Target, the flagella synthesis protein FlgN from Desulfuromonadia: MDILLEKSLDQYRQIIEHAGQLEQLLSNGDPEQLRQYTMRLNQLQEEAGLHDQQLLAEIARDSARWQAHPLFQQRMQLLEQIMEMNNLLLPRIHGMMAVTGAELAQLKEGRTALSGYHPNAGRPKKSIRGVG

Starting binder, a 123-residue nanobody: QVQLVESGGGLAKPGGSLRLSCVATGTIDKIYAMGWYRQAPGKDRELVAEIANDGNTTYADSVKGRFTISRDDAKNAVYLQMSDLKSEDTAVYYCNILAQERSGGVYFGFDYWGQGTRVTVSS

Folding the sequences together gives this model.
């Protein structure tokens, strides 16, 4: 059990650290870096969600014991931060990516002839909301 | 956001009965366990009863034969039927649910606690 809980904690710390870096990109970052960091954030969260399914199944076998465990309580504190970050950060990311896409389309349609300037290949194929 | 709404606490006489209810609101994907804990003044919180998603139940020794836990999956609800109440049952009772909640398109595992409902058993 401790190994499963420590892995969950490590995954949550990575999500929080990566989201902090992504938040800085929203202020002054390159749109391509924003797309790359958003894709990585989604991947990190998907991996943590899969691990959570295994963890909760094991915890449910002796729920009272493991819910009182210090590592579980630390995990819950980190998870609350992740939930708040997803509520506050993701709408800003979606808004920034939508604005950037509209600006590039306007430039492509009539304001410049630089056809190689803004390749659509940097756009994430997956939505920022994750698995779909 | 998931919230637990507890009800059914109050004052009872020894030998009496109470029924506690807890309903989860919000977006829950999968519930792994539901239960009731209690905390008497000056004591640690203790498990009273728990029901897992496979239907297995666990009771504290002090309440076996007197309390019955049940669940209604359609309502995301858990109930505690308390019978033959004793003064030692006086405590704040907390609903607890171990479940997944969706955030950012991903399901994360969470334990949820109610605010507590007071049960007082006195003559």
């Amino acid at each position: 059990m401790d190994i499963l809980l420590e892995k969950s904690l490590d995954q949550y710390r990575q999500i929080i650290e990566h989201a902090g870096q992504l938040e800085q990109l929203l202020s002054n970052g390159d749109p391509e870096q924003l797309r790359q960091y958003t894709m990585r954030l989604n991947q990190l969260q998907e991996e943590a969600g899969l691990h959570d399914q295994q963890l909760l199944a094991e915890i449910a076998r002796d729920s009272a014991r493991w819910q009182a465990h210090p590592l579980f309580q630390q995990r819950m504190q980190l998870l609350e931060q992740i939930m708040e970050m997803n509520n506050l950060l993701l709408p800003r990311i979606h808004g920034m990516m939508a604005v950037t896409g509209a600006e590039l389309a306007q430039l492509k349609e009539g304001r410049t002839a630089l056809s190689g300037y803004h390749p659509n290949a940097g756009r994430p194929k997956k939505s920022i909301r994750g698995v779909g | 956001q998931v919230q637990l709404v507890e009800s059914g606490g109050g004052l009872a006489k020894p030998g009496g009965s109470l029924r506690l209810s807890c309903v989860a609101t919000g977006t829950i994907d999968k519930i792994y366990a539901m239960g009731w804990y209690r905390q008497a003044p000056g004591k640690d919180r203790e498990l009273v009863a728990e029901i897992a998603n496979d239907g297995n139940t666990t009771y504290a020794d002090s309440v076996k034969g007197r309390f019955t836990i049940s669940r209604d999956d359609a309502k995301n609800a858990v109930y505690l039927q308390m019978s033959d109440l004793k003064s030692e049952d006086t405590a704040v009772y907390y609903c607890n649910i171990l479940a997944q909640e969706r955030s950012g398109g991903v399901y994360f595992g969470f334990d949820y606690w109610g605010q507590g409902t007071r049960v007082t058993v006195s003559s």

Residues are numbered sequentially along each chain, not by an antibody scheme. All structures and effects described here come from computational prediction and may differ from real binding.

The site is a helical surface of FlgN, contacted mainly by the binder's CDR3 loop. Binder Leu98 lies against target Leu56, Ile59 and Ala60, while binder Phe108 and Phe110 cover a largely nonpolar patch around target Leu79. Between these two phenylalanines, the backbone of Gly109 hydrogen-bonds to target Asp52 and Arg75. CDR1, CDR2 and the framework add contacts at target Leu56, Ala57, Ser63 and Ala64. The starting design is the first running best, and substitutions lie in CDR3 unless noted.

## Variant 1: V106L and G109D

If V106L and G109D are introduced, predicted binding weakens sharply. Binder Val106 originally touches target Gln45 and Glu46, and Gly109 bonds through its backbone to target Asp52 and Arg75, but the variant has no reliable placement. Aspartate may crowd that close approach and repel Asp52, although the leucine could also contribute.

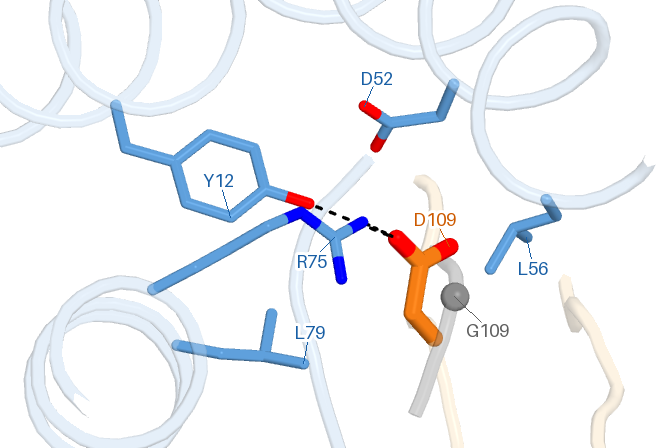
G109D near target Asp52, Leu56 and Arg75, with the old side chain in gray, the new one in orange and target residues in blue, as in all close-ups. In every panel, a dashed line is a polar contact in that particular model; the text goes by what most predictions agree on, which may be fewer bonds.

## Variant 2: L98D and G105D

The binder with L98D and G105D is a far weaker predicted hit than the running best, and its position on the target is uncertain. Binder Gly105 has no stable contact to lose, whereas Leu98 covers target Leu56, Ile59 and Ala60. Burying a charge against these nonpolar residues is the likelier problem.

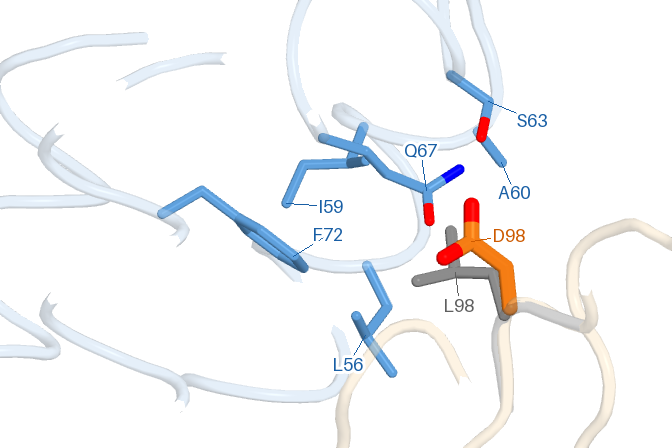
L98D near target Leu56, Ile59 and Ala60, with the variant overlaid on the earlier pose.

## Variant 3: G105Q

Versus the running best, G105Q is predicted to bind about equally well. Neither glycine nor glutamine at this binder position touches the target consistently, so the added amide appears to be tolerated without finding a partner. The starting design is kept.

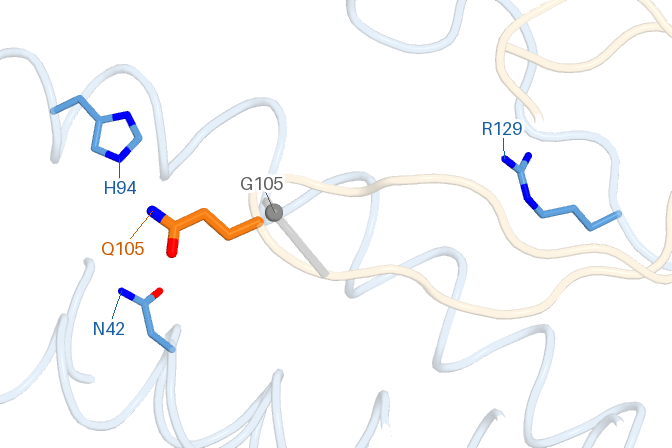
G105Q with target Asn42, His94 and Arg129.

## Variant 4: F108Y and G109N

In the variant with F108Y and G109N, the modelled interaction is greatly weakened, and no dependable pose emerges. In the running best, binder Phe108 contacts target Tyr12, Gln45, Leu79 and Ile82. Tyrosine retains that ring, whereas asparagine adds bulk where the Gly109 backbone meets target Asp52 and Arg75. The glycine replacement is therefore the stronger suspect.

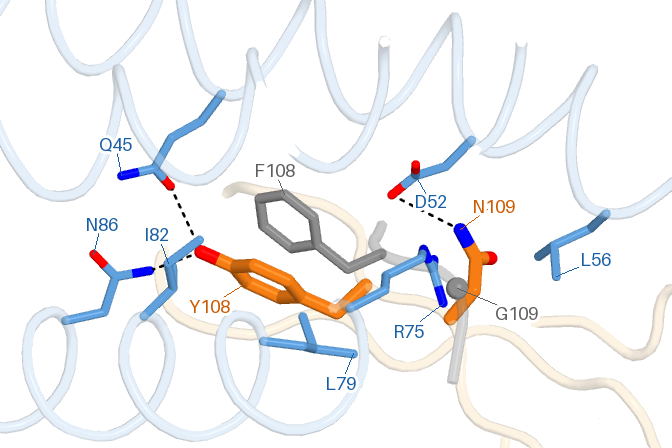
F108Y and G109N near target Gln45, Asp52, Arg75 and Leu79.

## Variant 5: F108V and G109S

The binder bearing F108V and G109S is expected to engage the target less tightly than the running best does. Its placement is again unresolved. Valine has less reach toward target Tyr12 and Leu79 than phenylalanine, and even serine may obstruct the backbone bonds at binder position 109. The two effects cannot be separated.

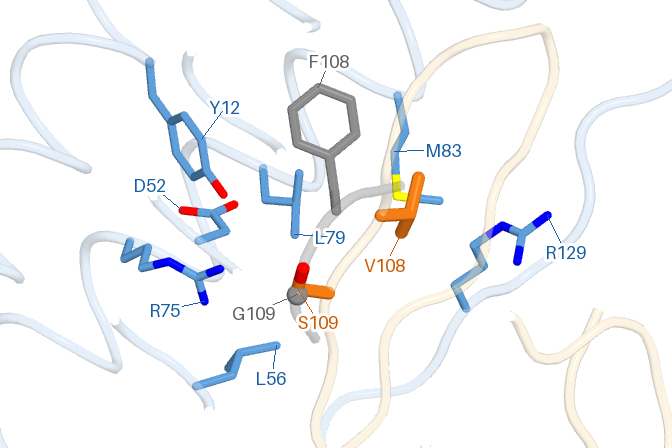
F108V and G109S near target Tyr12, Asp52, Arg75 and Leu79.

## Variant 6: V106Y

Once V106Y is made, the binder is predicted to grip the target more tightly. Tyrosine keeps valine's contacts with target Gln45 and Glu46 and also reaches target Asn42, lying against it and forming a hydrogen bond. A broad ring with a polar tip appears well suited to this polar stretch of helix. The variant becomes the running best.

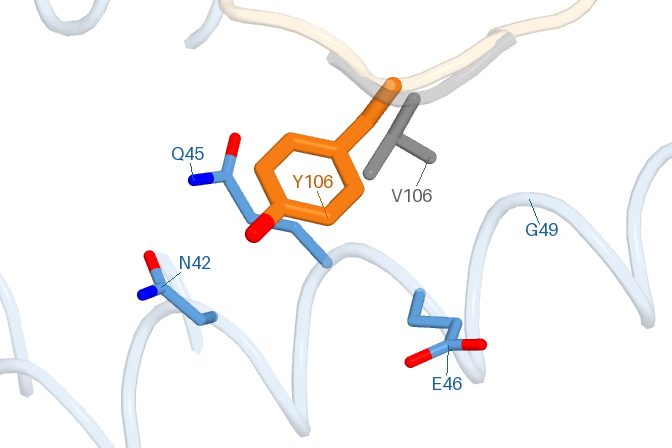
V106Y beside target Asn42, Gln45 and Glu46.

## Variant 7: S103R and F108L

If S103R and F108L are introduced, computed binding falls steeply, leaving no trustworthy pose. Binder Ser103 touches target Met83 and hydrogen-bonds to Asn86, in a space that may not accommodate arginine. Leucine at binder position 108 remains hydrophobic but lacks the flat ring that spans target Tyr12, Leu79 and Ile82. Either change could be responsible.

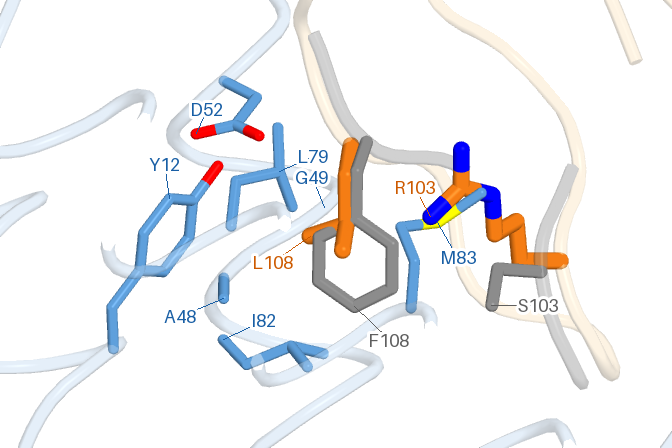
S103R and F108L overlaid on the earlier pose, with target Tyr12, Leu79, Ile82 and Met83.

## Variant 8: G104I and Y107F

The binder with G104I and Y107F is a much weaker predicted hit than the running best, and it cannot be placed with confidence. Binder Gly104 only grazes target Asn86 and Leu90, and Tyr107 only brushes target Gly49. These marginal contacts do not explain the loss, although a β-branched isoleucine might distort the loop.

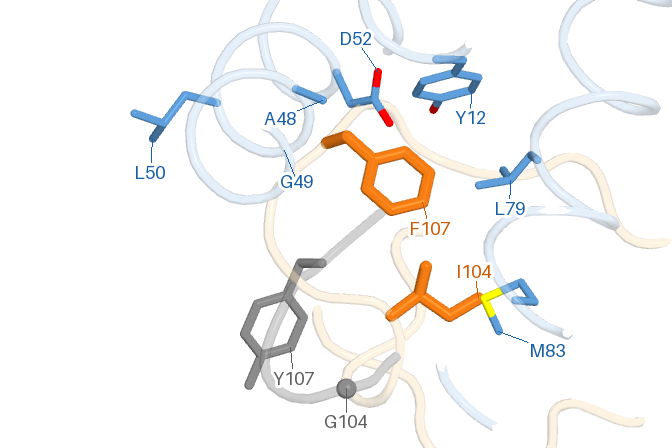
G104I and Y107F overlaid on the earlier pose, with target Ala48, Gly49, Leu50 and Asp52.

## Variant 9: E50T and G104R

Versus the running best, the combination of E50T in CDR2 and G104R is predicted to bind better. Where glycine made only glancing contact, binder Arg104 extends along target Asn86, Asn87, Leu90 and Pro91, hydrogen-bonding to Asn87 and the Asn86 backbone. Its long aliphatic stem and polar tip match this mixed surface.

Binder Thr50 gives up the glutamate's hydrogen bond to target Ser63 and scarcely reaches that residue. Elsewhere, binder Ala33 gains contact with target Ala60, and Leu98 with target Phe72, while hydrogen bonds from binder Tyr37 to the Ala64 backbone and from binder Ser103 to Asn86 disappear. Arginine plausibly drives the gain, but it is not tested alone. Both substitutions are carried forward.

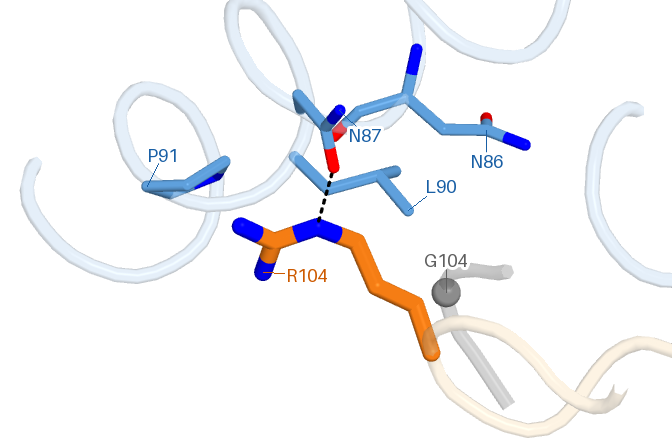
G104R beside target Asn86, Asn87, Leu90 and Pro91.

## Variant 10: L98P and R104K

In the variant with L98P and R104K, the predicted interaction is severely weakened and the pose becomes uncertain. Proline constrains the backbone and lacks the reach of binder Leu98 toward target Leu56, Ile59 and Phe72. Lysine keeps the charge of binder Arg104 but may not reproduce its bonds to target Asn86 and Asn87. Proline is the more drastic change and the likelier cause.

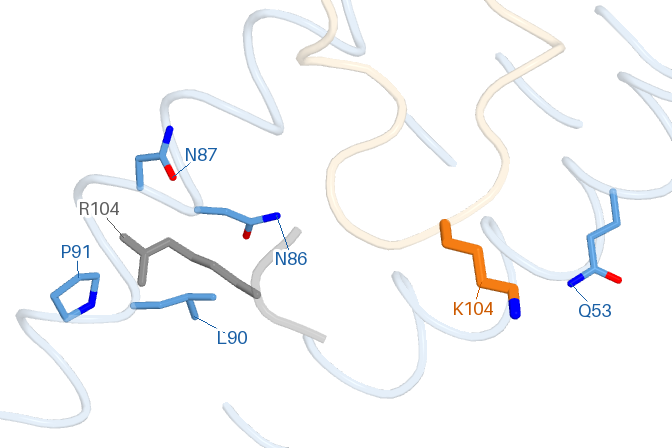
R104K near target Asn86, Asn87, Leu90 and Pro91, with the variant overlaid on the earlier pose.

## Variant 11: F110I and D111Y

The binder bearing F110I and D111Y is expected to engage the target far less tightly than the running best does, with no settled placement. Binder Phe110 covers target Met76, Leu79 and Met83, and Asp111 hydrogen-bonds to target Gln67 while touching Phe72. Tyrosine may be too large to preserve the aspartate's bond, and isoleucine's branching may fit poorly next door.

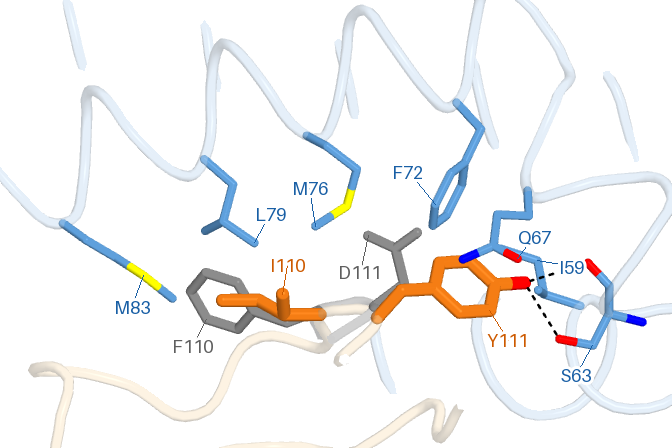
F110I and D111Y near target Gln67, Phe72, Met76 and Leu79.

## Variant 12: F108Y and Y112E

Once F108Y and Y112E are made, the binder is predicted to grip the target more tightly, and both are carried forward. Binder Tyr108 retains the contacts with target Tyr12, Gln45, Leu79 and Ile82, adds Ile15 and Met83, and hydrogen-bonds to Gln45. Binder Phe110 meanwhile loses contact with Leu79 and Met83.

Binder position 112 has no lasting target contact with either side chain, so the tyrosine at 108 is the more evident contributor, though an indirect effect of glutamate remains possible. Its acceptance here also points to G109N as the liability in variant 4.

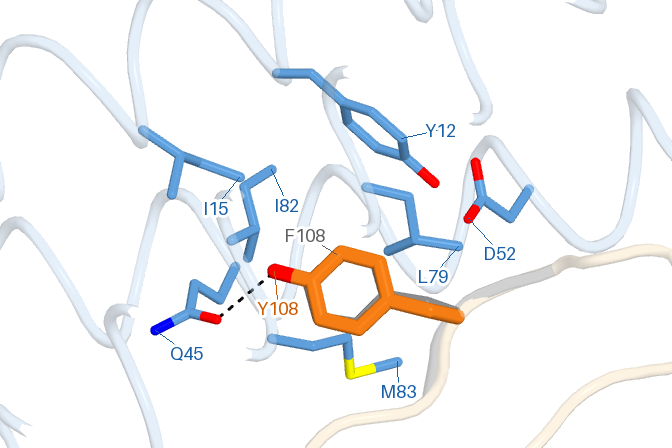
F108Y among target Tyr12, Ile15, Gln45, Leu79, Ile82 and Met83.

## Variant 13: S103G

If S103G is introduced, predicted binding stays about the same. Binder Ser103 has already lost its bond to target Asn86 and touches only Met83. Glycine gives up that contact too, which suggests that it contributes little. The running best keeps serine.

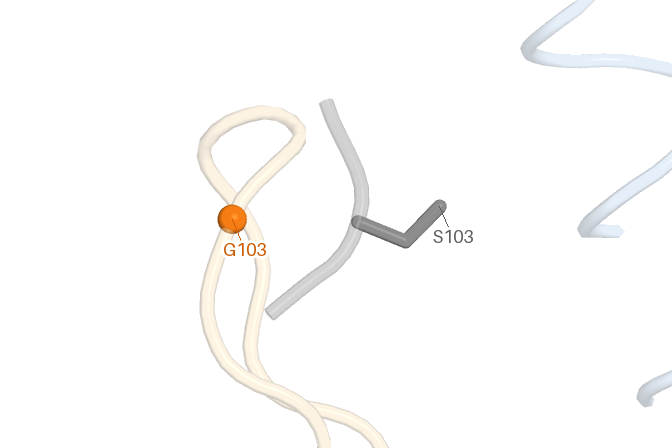
S103G with the earlier binder overlaid on the new pose and no target residue near enough to draw.

## Variant 14: Q100L and F110L

The binder with Q100L and F110L is a stronger predicted hit and becomes the running best. Binder position 100 trades a hydrogen bond to the backbone of target Gly49 for contact with target Gln53. Binder Leu110 keeps the phenylalanine's contact with target Met76, so a ring appears unnecessary there.

Binder Tyr108 also gains a hydrogen bond to target Asn86 while losing its packing against Tyr12 and Gln45. The benefit may reflect a resettling of the loop and cannot be assigned to either leucine alone.

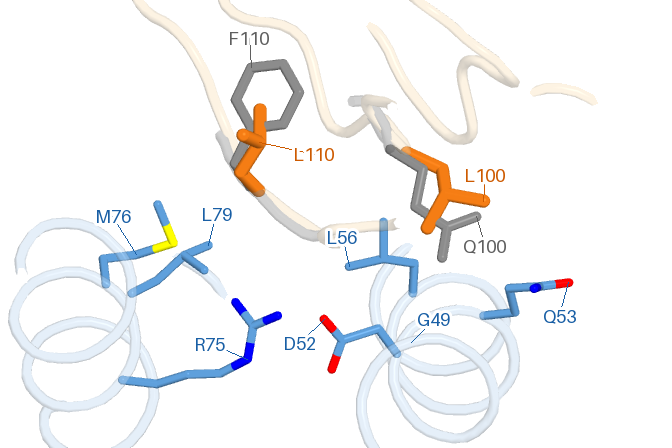
Q100L and F110L near target Gly49, Gln53 and Met76.

## Variant 15: L98N and D111Y

Versus the running best, the combination of L98N and D111Y is predicted to bind far worse, and its pose is unreliable. Binder Leu98 now contacts target Leu56, Ile59, Ala60, Gln67 and Phe72, a mostly nonpolar cluster ill suited to asparagine. Tyrosine again replaces the aspartate that bonds to target Gln67, so the pair probably disturbs the same region from two sides.

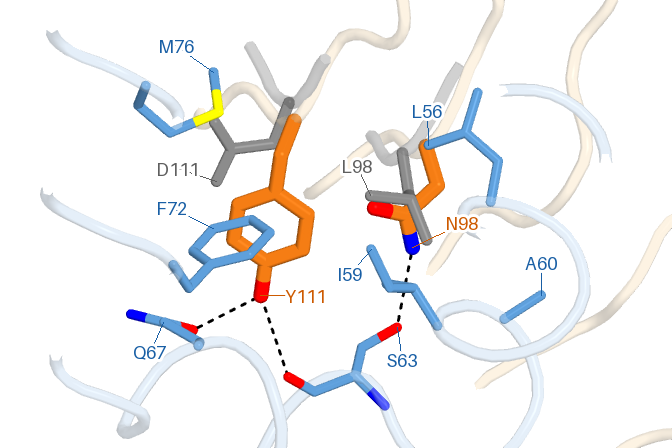
L98N and D111Y near target Leu56, Ile59, Gln67 and Phe72.

## Variant 16: L98V and A99P

In the variant with L98V and A99P, the computed interaction is markedly weakened, with no convincing placement. Valine is hydrophobic but may be too short to fill the space occupied by binder Leu98. Binder Ala99 only skims target Leu56, so proline would more likely act by bending the backbone than by removing a contact. Valine's own effect remains unresolved.

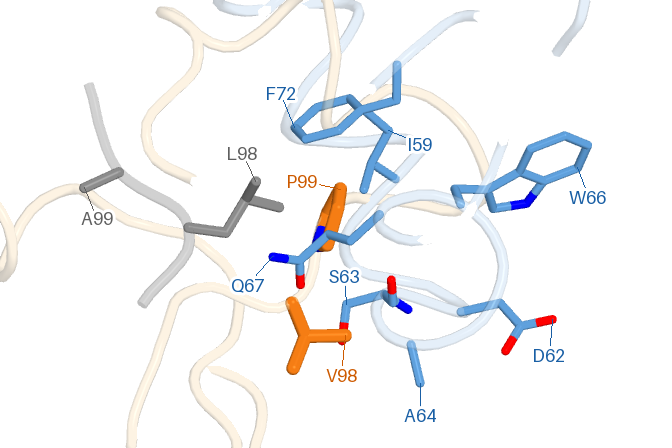
L98V and A99P overlaid on the earlier pose, with target Ile59, Ser63, Gln67 and Phe72.

## Variant 17: R104S and Y106S

The binder bearing R104S and Y106S is expected to engage the target less tightly than the running best does. Binder Ser104 still hydrogen-bonds to target Asn87 but loses arginine's packing against Asn87 and Leu90. Binder Ser106 touches only target Gln45, giving up Glu46 and the bond to Asn42. Binder Leu110 gains contact with target Leu79, while Tyr108 loses Met83. The decline suggests that the surface covered by the larger side chains matters, as well as their hydrogen bonds.

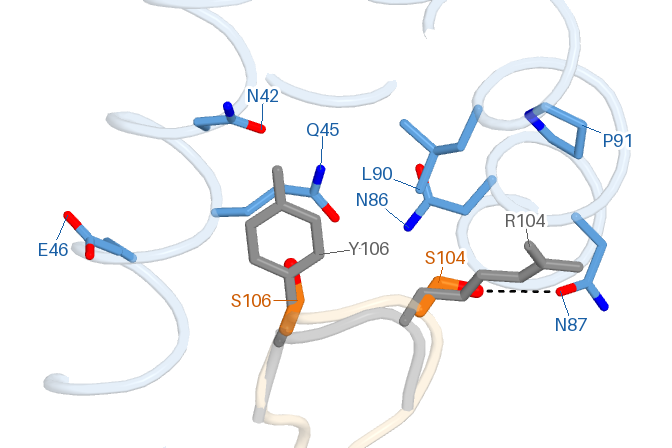
R104S and Y106S near target Asn42, Gln45, Asn87 and Leu90.

## Final design and interface preferences

The overall best is variant 14, which carries E50T, Q100L, G104R, V106Y, F108Y, F110L and Y112E. It is predicted to bind far better than the starting design, with a confidently modelled interface.

Final sequence: QVQLVESGGGLAKPGGSLRLSCVATGTIDKIYAMGWYRQAPGKDRELVATIANDGNTTYADSVKGRFTISRDDAKNAVYLQMSDLKSEDTAVYYCNILALERSRGYYYGLDEWGQGTRVTVSS

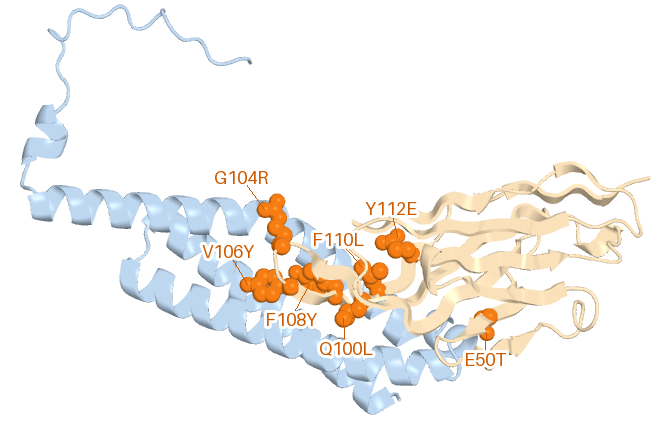
The final complex, with the target in pale blue, the binder in pale orange and side chains that differ from the start as orange spheres.

The predictions favor a CDR3 that keeps Leu98 against target Leu56, Ile59, Ala60 and Phe72, Gly109 close to target Asp52 and Arg75, and Asp111 bonded to target Gln67. Every variant that replaces one of these fares worse, although each carries a second substitution. Binder Tyr32, Ala33, Tyr37, Leu47 and Asn96 support the interface along target residues 56 to 67.

Elsewhere, the predictions favor large side chains that both pack and hydrogen-bond: Tyr106 at target Asn42, the only gain isolated by a single substitution; Arg104 at target Asn87 and Leu90; and Tyr108 between the nonpolar Leu79 and Met83 and the polar Gln45 and Asn86. Leucine suits binder positions 100 and 110, while the individual changes at 103 and 105 make little difference.

The changes to avoid, on these predictions, are polar or shorter residues at binder position 98, proline at 98 or 99, any added side chain at 109, loss of the ring at 108, tyrosine at 111, and shrinking 104 and 106 together.